# Substitutions in a nanobody designed against a DUF1311 domain-containing protein

Target sequence: MLLPRVLAAGAPVWNCADPQVQQEIHRADKALNAQWKLASEEMKRRDERDGKPMDGRSGHMATPLAAQRAWLKLRDAHCQLDGYLFRAGSMEPLIVATCRTSLTEARTKQLQDLIEQQ

Starting nanobody: QVQLVESGGGLVQAGGSLRLSCAASERLDNIDVIGWFRQAPGKEREFVAAILIKYDIIDYADSVKGRFTISRDNNKNTISLQMNSLKPEDTAVYYCAARLDPGVRGGDYHLLHWGQGTQVTVSS

The predicted pose of the binder on its target:
Amino acid sequence: MLLPRVLAAGAPVWNCADPQVQQEIHRADKALNAQWKLASEEMKRRDERDGKPMDGRSGHMATPLAAQRAWLKLRDAHCQLDGYLFRAGSMEPLIVATCRTSLTEARTKQLQDLIEQQ
Amino acid sequence: QVQLVESGGGLVQAGGSLRLSCAASERLDNIDVIGWFRQAPGKEREFVAAILIKYDIIDYADSVKGRFTISRDNNKNTISLQMNSLKPEDTAVYYCAARLDPGVRGGDYHLLHWGQGTQVTVSS
Repeated sequence: MLLPRVLAAGAPVWNCADPQVQQEIHRADKALNAQWKLASEEMKRRDERDGKPMDGRSGHMATPLAAQRAWLKLRDAHCQLDGYLFRAGSMEPLIVATCRTSLTEARTKQLQDLIEQQ
Repeated sequence: QVQLVESGGGLVQAGGSLRLSCAASERLDNIDVIGWFRQAPGKEREFVAAILIKYDIIDYADSVKGRFTISRDNNKNTISLQMNSLKPEDTAVYYCAARLDPGVRGGDYHLLHWGQGTQVTVSS
């Protein structure tokens, strides 16, 4: 089963002209992709160890994937709303980009926590 | 959680000047974006000016460019808005607003935090 690419539309964030801001969203997306790969591999390992659930549920992998897809949609919609408040000037795309960077970094931490049992 | 307290509002004649201040309960280095919005009676709240702290990028609404200047004082955890050449159309409640850097606060969604507002009235 191919794991979907959950992240990185690959496109620059909404005509943001500032190179440092663009670089940081790309770096955050890359880090999230790497952490998602680790989380996905851990969920696959748990499914292999535990076998198919007897209750017919989809195992460890299905729930984290659904959550990641929903989170991506929420991130993008929320950051568009956040940027809209600044529309009377030229800062809106910068606000959208920095919002996406911040939420993406927070999500990377959440995924790290998900697979750690300390 | 950040608290924002505005001050410096008041009544001024057209063509006059006022300086607003916003004190933050958080270090500015822990703030992602901070700035000013305003709301006139019967109108939607609108953007005035802001600073993206990490990048030191400043922007203004087109309606205030050249008349208003936003600045910051990291030592006092404050930002200020110098408002010159005031017009009756600048009459509004002015709000300070800030978005915390989530790296400082952990992994929740970004929200703008708002002050209580300070009234600016520009008479003819």

The site was largely helical. The binder's framework and CDR2 covered a hydrophobic patch formed by target L85, F86, M91, L94 and I95, while CDR3 lay along target H78, D82, S102 and L103. Numbering is sequential along each chain and follows no antibody scheme. All structures and binding effects here were predicted by computation, not measured.

## P102A and H110P

This pair was superior to the start by the score and was kept. Binder P110 lost histidine's hydrogen bond to target S102 but retained the backbone bond to H78, resting against H78, C99 and L103. Binder A102 only grazed target S102, which now bonded to binder R105. Proline's broader nonpolar contact may have helped.

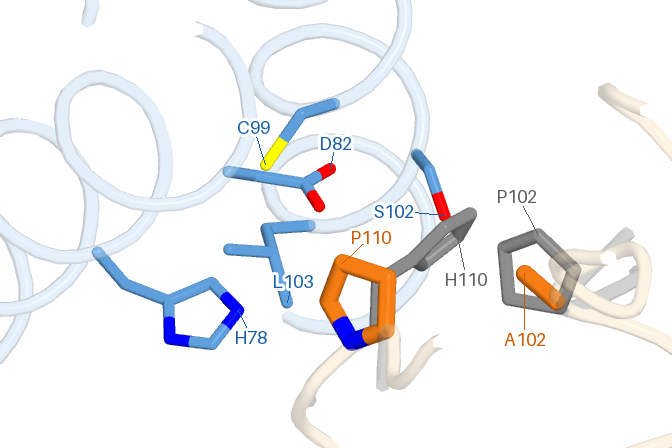
H110P and P102A appear with old side chains gray, new ones orange, and target H78, C99, S102 and L103 blue. Only one of the repeated predictions is pictured each time, with dashes for its possible hydrogen bonds; the text counts only contacts that most of the models share.

## Y55R and R99W

Together these scored about level with the best design so far and were not adopted. Binder R55 formed a salt bridge with target E24 but lost contact with T98. Binder W99 traded a salt bridge to target D82 for a hydrogen bond, released T98, and reached L85 and F86. Gains and losses may have cancelled.

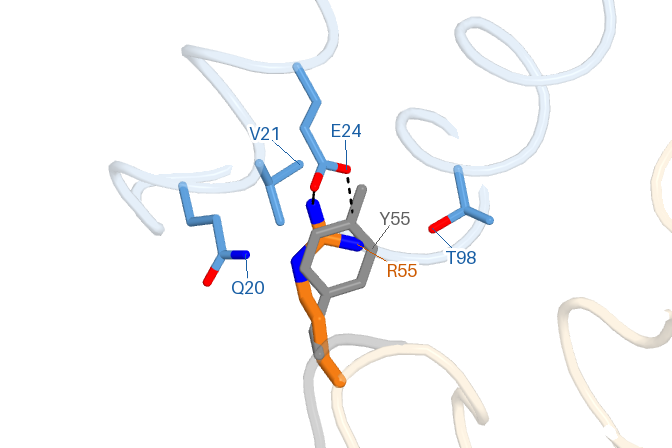
Y55R is shown with target Q20, V21, E24 and T98.

## Y55R, R99W, D101N and G103V

This variant was superior by the score, and all four substitutions were carried forward. Binder R55 and W99 made the same contacts as in the previous variant, pointing to the added pair as the difference. Binder N101 scarcely reached target S102, whereas valine met target E105 and A106, where glycine had made no lasting contact. That added packing was the likelier contributor.

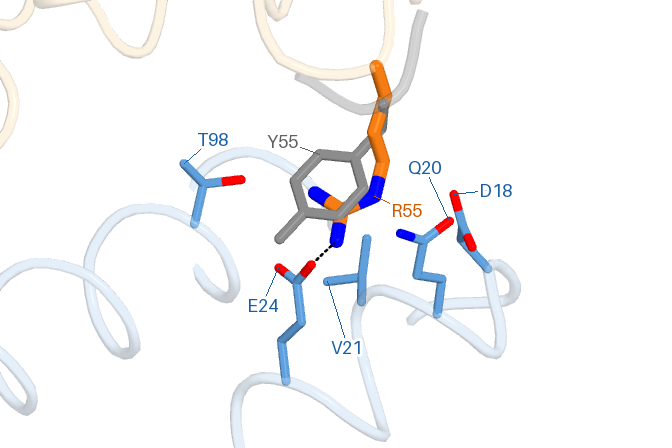
Y55R appears beside target D18, Q20, V21 and E24.

## R55Y, D59N, A102P and G106A

By the score, this set was far inferior. The binder could not be placed reliably, so its new contacts were unknown. The replaced residues had supplied a salt bridge to target E24 and hydrogen bonds to S90, M91, S102 and Q110, so several anchors may have been disturbed.

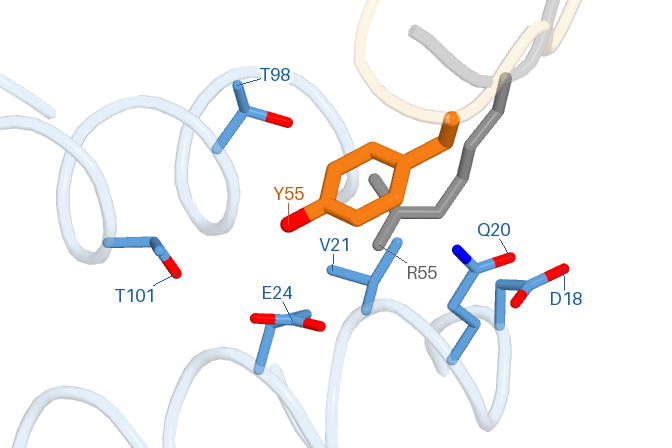
R55Y is drawn with target Q20, V21 and E24.

## R55G, D59E, A102G and Y109D

These substitutions were also far inferior and gave no dependable pose. Glycine could not reproduce the salt bridge to target E24, and aspartate removed a ring that had rested on target H78 and L103. Glutamate kept the charge at binder position 59 but was perhaps too long.

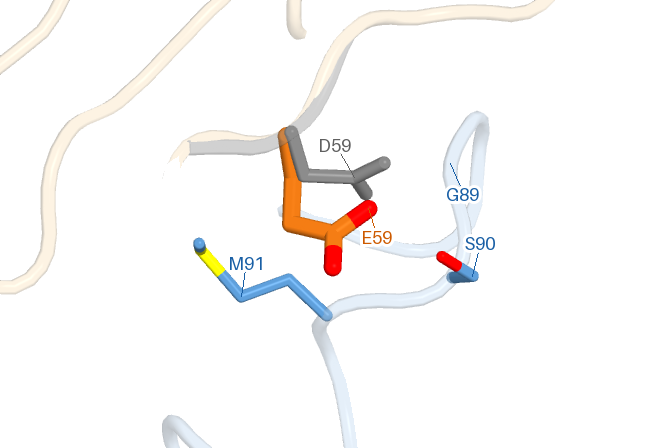
D59E is overlaid on the earlier design's pose beside target G89, S90 and M91.

## W99M and D108E

Superior by the score, this variant became the best design so far. Binder M99 gave up tryptophan's hydrogen bond to target D82 and its contacts with L85 and F86, settling against D82 and C99. A flexible side chain may have fitted more easily. Binder position 108 made no persistent contact either way, though an indirect contribution remained possible.

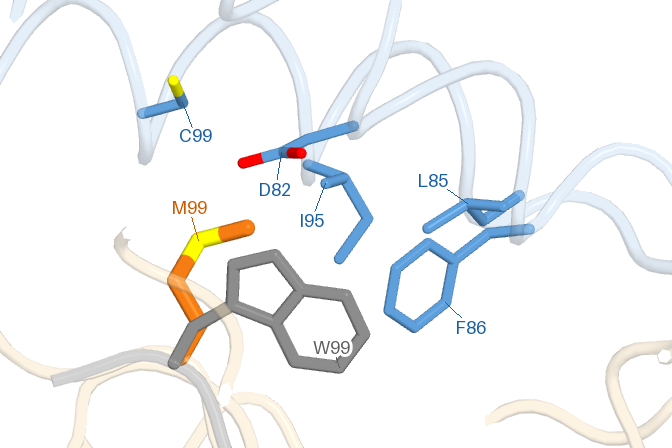
W99M is shown among target D82, L85, F86 and C99.

## R55Y, A102P, Y109F and L111I

The score was essentially unchanged, so these were left behind. Binder F109 extended its contacts to target W71 and R75. Perhaps offsetting this, binder Y55 lost the salt bridge to target E24, binder P102 lost the backbone bond to target S102, and binder I111 left target L103.

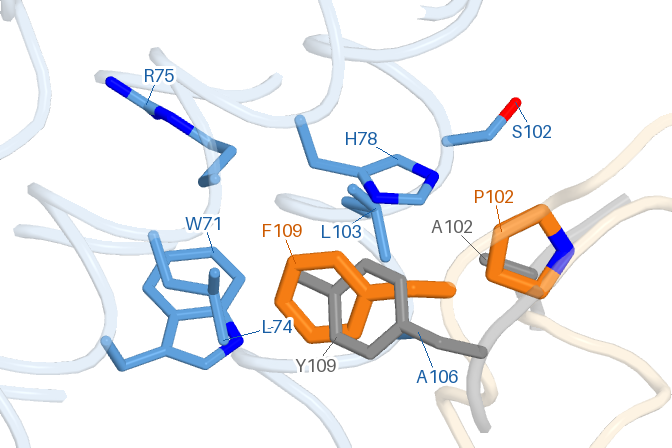
Y109F and A102P appear with target W71, L74, R75, H78, S102 and L103.

## I57T, D59S, L100F and Y109E

This combination proved far inferior by the score. Binder S59 lost the hydrogen bonds to target S90 and M91, and the smaller binder T57 only brushed target M91 and L94. Binder F100 and E109 made no stable contact. Both polar anchoring and nonpolar packing appeared to suffer.

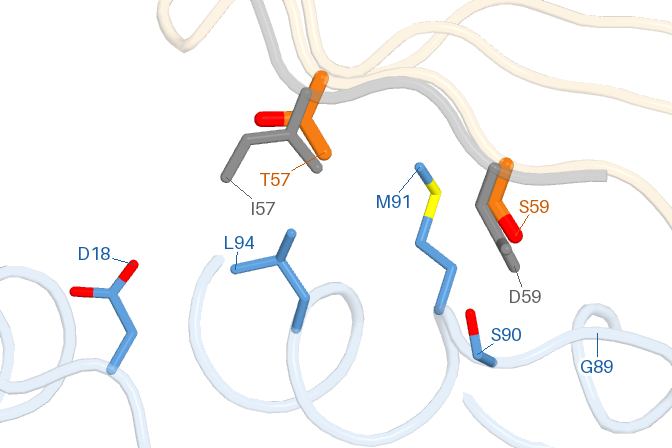
D59S and I57T are shown near target D18, S90, M91 and L94.

## D32Y, R55T, D59R and Y109F

The result was far inferior to the best design so far. Binder R59 still bonded to target S90 but lost the backbone bonds to S90 and M91, which probably suited a compact acceptor like aspartate. Binder T55 lost the bridge to target E24, and binder Y32 switched its hydrogen bond from target S102 to D82. Binder F109 preserved the ring contacts, making it a less likely cause.

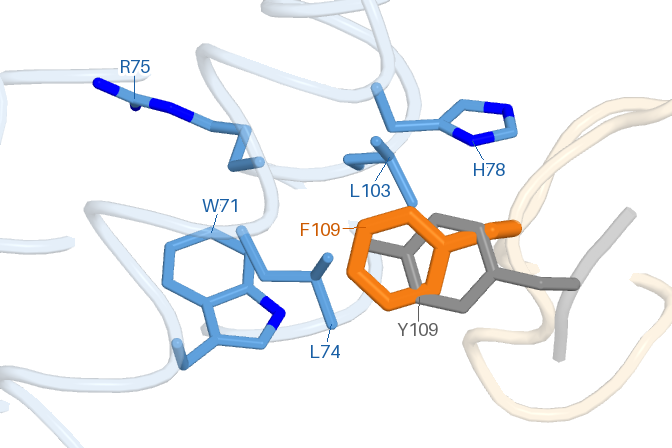
Y109F is drawn beside target L74, R75, H78 and L103.

## I57V and L111I

Although chemically conservative, this pair was far inferior by the score. The shorter binder V57 kept target L94 but lost D18, while binder I111 moved from target L103 to L81 and L85. L111I had appeared in a level-scoring variant, so any harm from it probably depended on context.

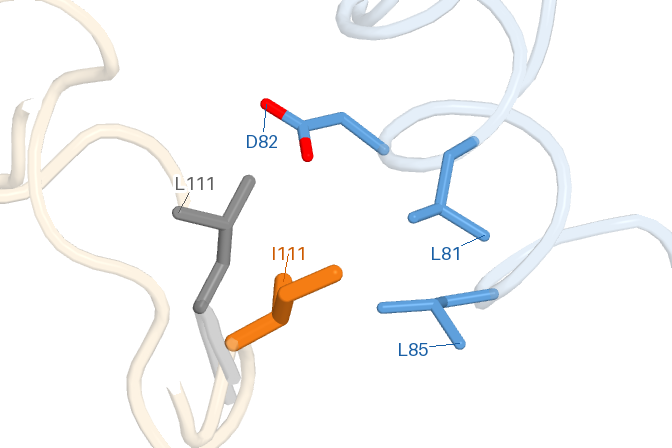
L111I appears near target L81, D82 and L85, with the old binder laid onto the new pose.

## V33I, R55I, I57K and N101S

The score placed this variant far below the best design so far. Binder K57 gained a salt bridge to target D18, and binder I33 added target T98, while binder position 101 remained peripheral. However, binder I55 lost the bridge to target E24, and binder K54 approached target R27, suggesting repulsion between positive charges.

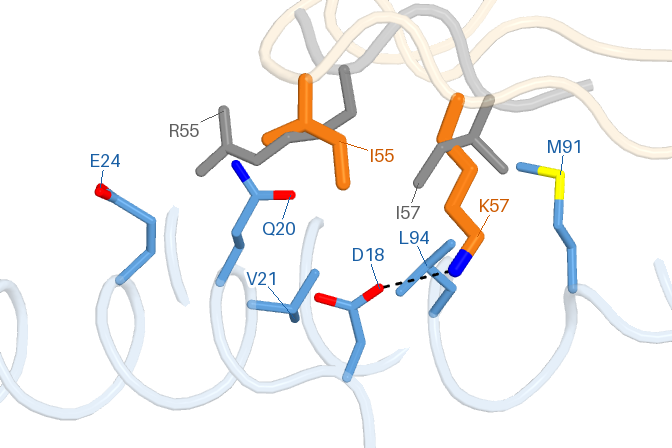
R55I and I57K are shown with target D18, Q20, E24 and L94.

## N101Y and L112M

These two were far inferior by the score. Binder Y101 gained a hydrogen bond to target D82, and binder M112 lay against target L85 and F86. Losses elsewhere may have outweighed this: binder D32 released target T98 and S102, and binder K54 lost its bridge to target E24.

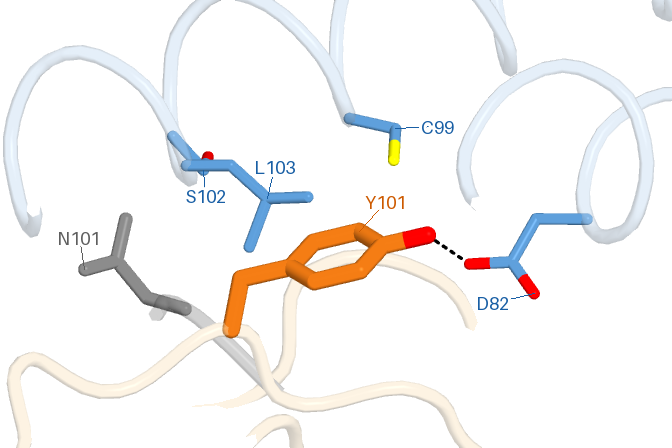
N101Y is drawn with target D82, C99 and S102.

## V103H and L111I

This pairing likewise came out far inferior. Binder H103 touched target E105 but no longer A106, and binder I111 again left target L103. Histidine may have fitted less well than an aliphatic side chain, but its effect was not isolated.

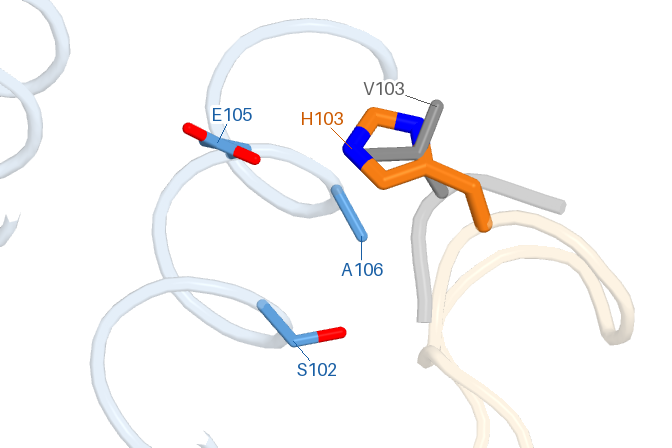
V103H appears beside target S102, E105 and A106.

## R55Y, M99R, N101D and V103G

Restoring these starting residues gave a far inferior score. Binder R99 recovered its salt bridge to target D82, and binder Y55 and D101 hydrogen-bonded to target E24 and S102, respectively. Glycine, however, gave up target E105 and A106, and binder G106 lost its bond to target Q110. The polar gains apparently could not compensate.

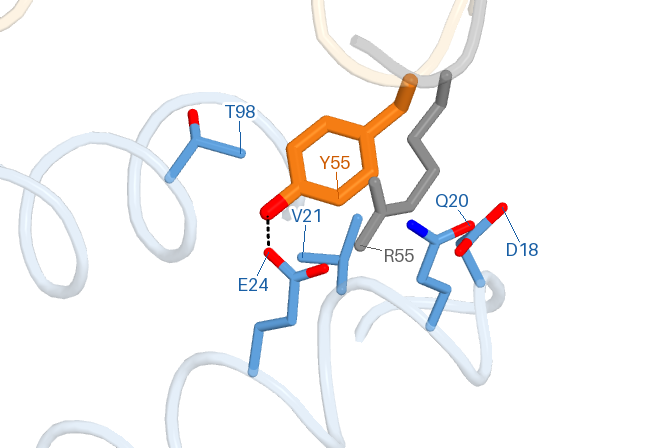
R55Y is shown against target Q20, V21, E24 and T98.

## A50P, V103D, G106N and L111R

This variant was inferior by the score. Binder P50 added target M91 to its contact with F86, but binder D103 and N106 disengaged, and binder R111 only skimmed target D82. The new aspartate may have been repelled by target E105.

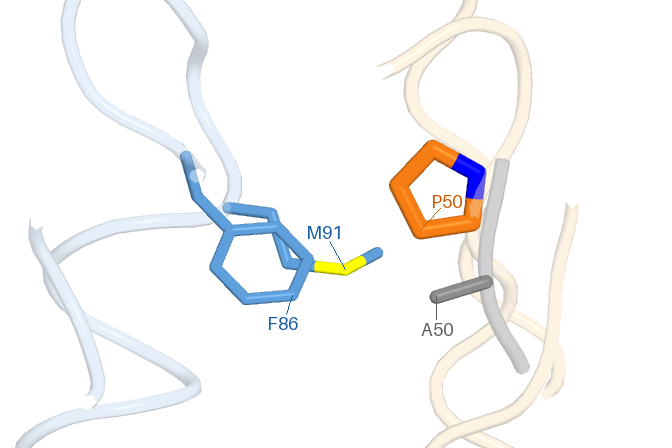
A50P is drawn with target F86 and M91.

## I58M and V103L

The pair scored about the same as the best design so far and was not kept. Binder L103 preserved valine's contacts with target E105 and A106, suggesting room for either aliphatic residue. Binder position 58 stayed in marginal contact with target M91.

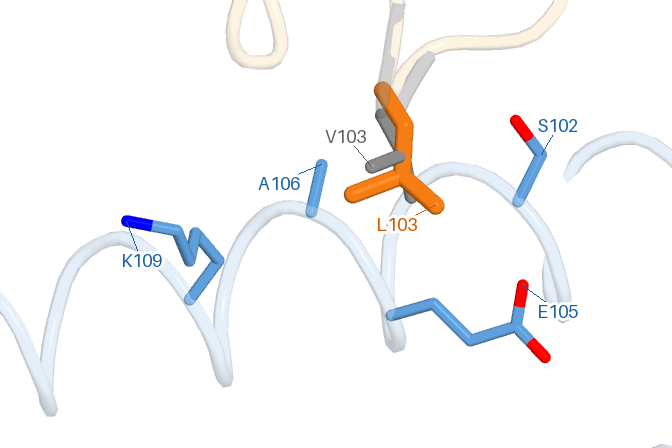
V103L appears with target S102, E105, A106 and K109.

## The final design and what the target favored

The best design overall came from the W99M and D108E variant: QVQLVESGGGLVQAGGSLRLSCAASERLDNIDVIGWFRQAPGKEREFVAAILIKRDIIDYADSVKGRFTISRDNNKNTISLQMNSLKPEDTAVYYCAAMLNAVVRGGEYPLLHWGQGTQVTVSS

It carried Y55R, R99M, D101N, P102A, G103V, D108E and H110P. It was far superior to the start by the score, with a moderately confident predicted interface.

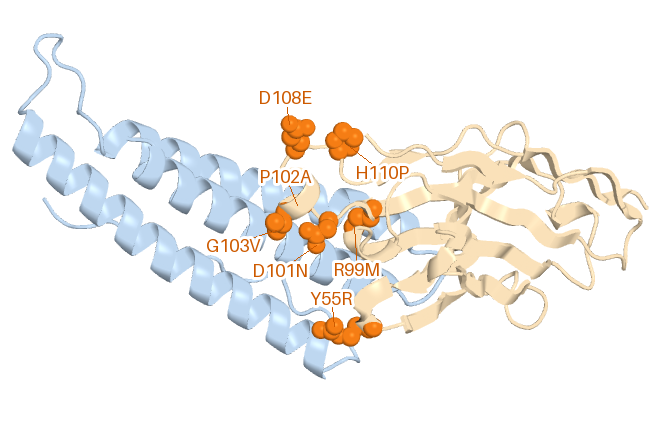
The final complex shows the target pale blue, the binder pale orange, and side chains changed from the start as orange spheres.

The predictions favored a binder with hydrophobic V33, F37, F47 and A50 around target F86, and with D59 bonding to the target's S90–M91 loop. Binder K54 and R55 paired with target E24, although tyrosine at 55 could be tolerated, and binder I57 spanned target D18 and L94. In CDR3, the favored pattern was methionine at 99, valine or leucine at 103, glycine at 106 and an aromatic ring at 109.

The predictions argued against replacing binder D59 or I57, putting an acid at 109, or placing glycine, histidine or aspartate at 103. These substitutions always came with others, so each warning remained an inference. An extra hydrogen bond or salt bridge was often insufficient when established contacts were lost.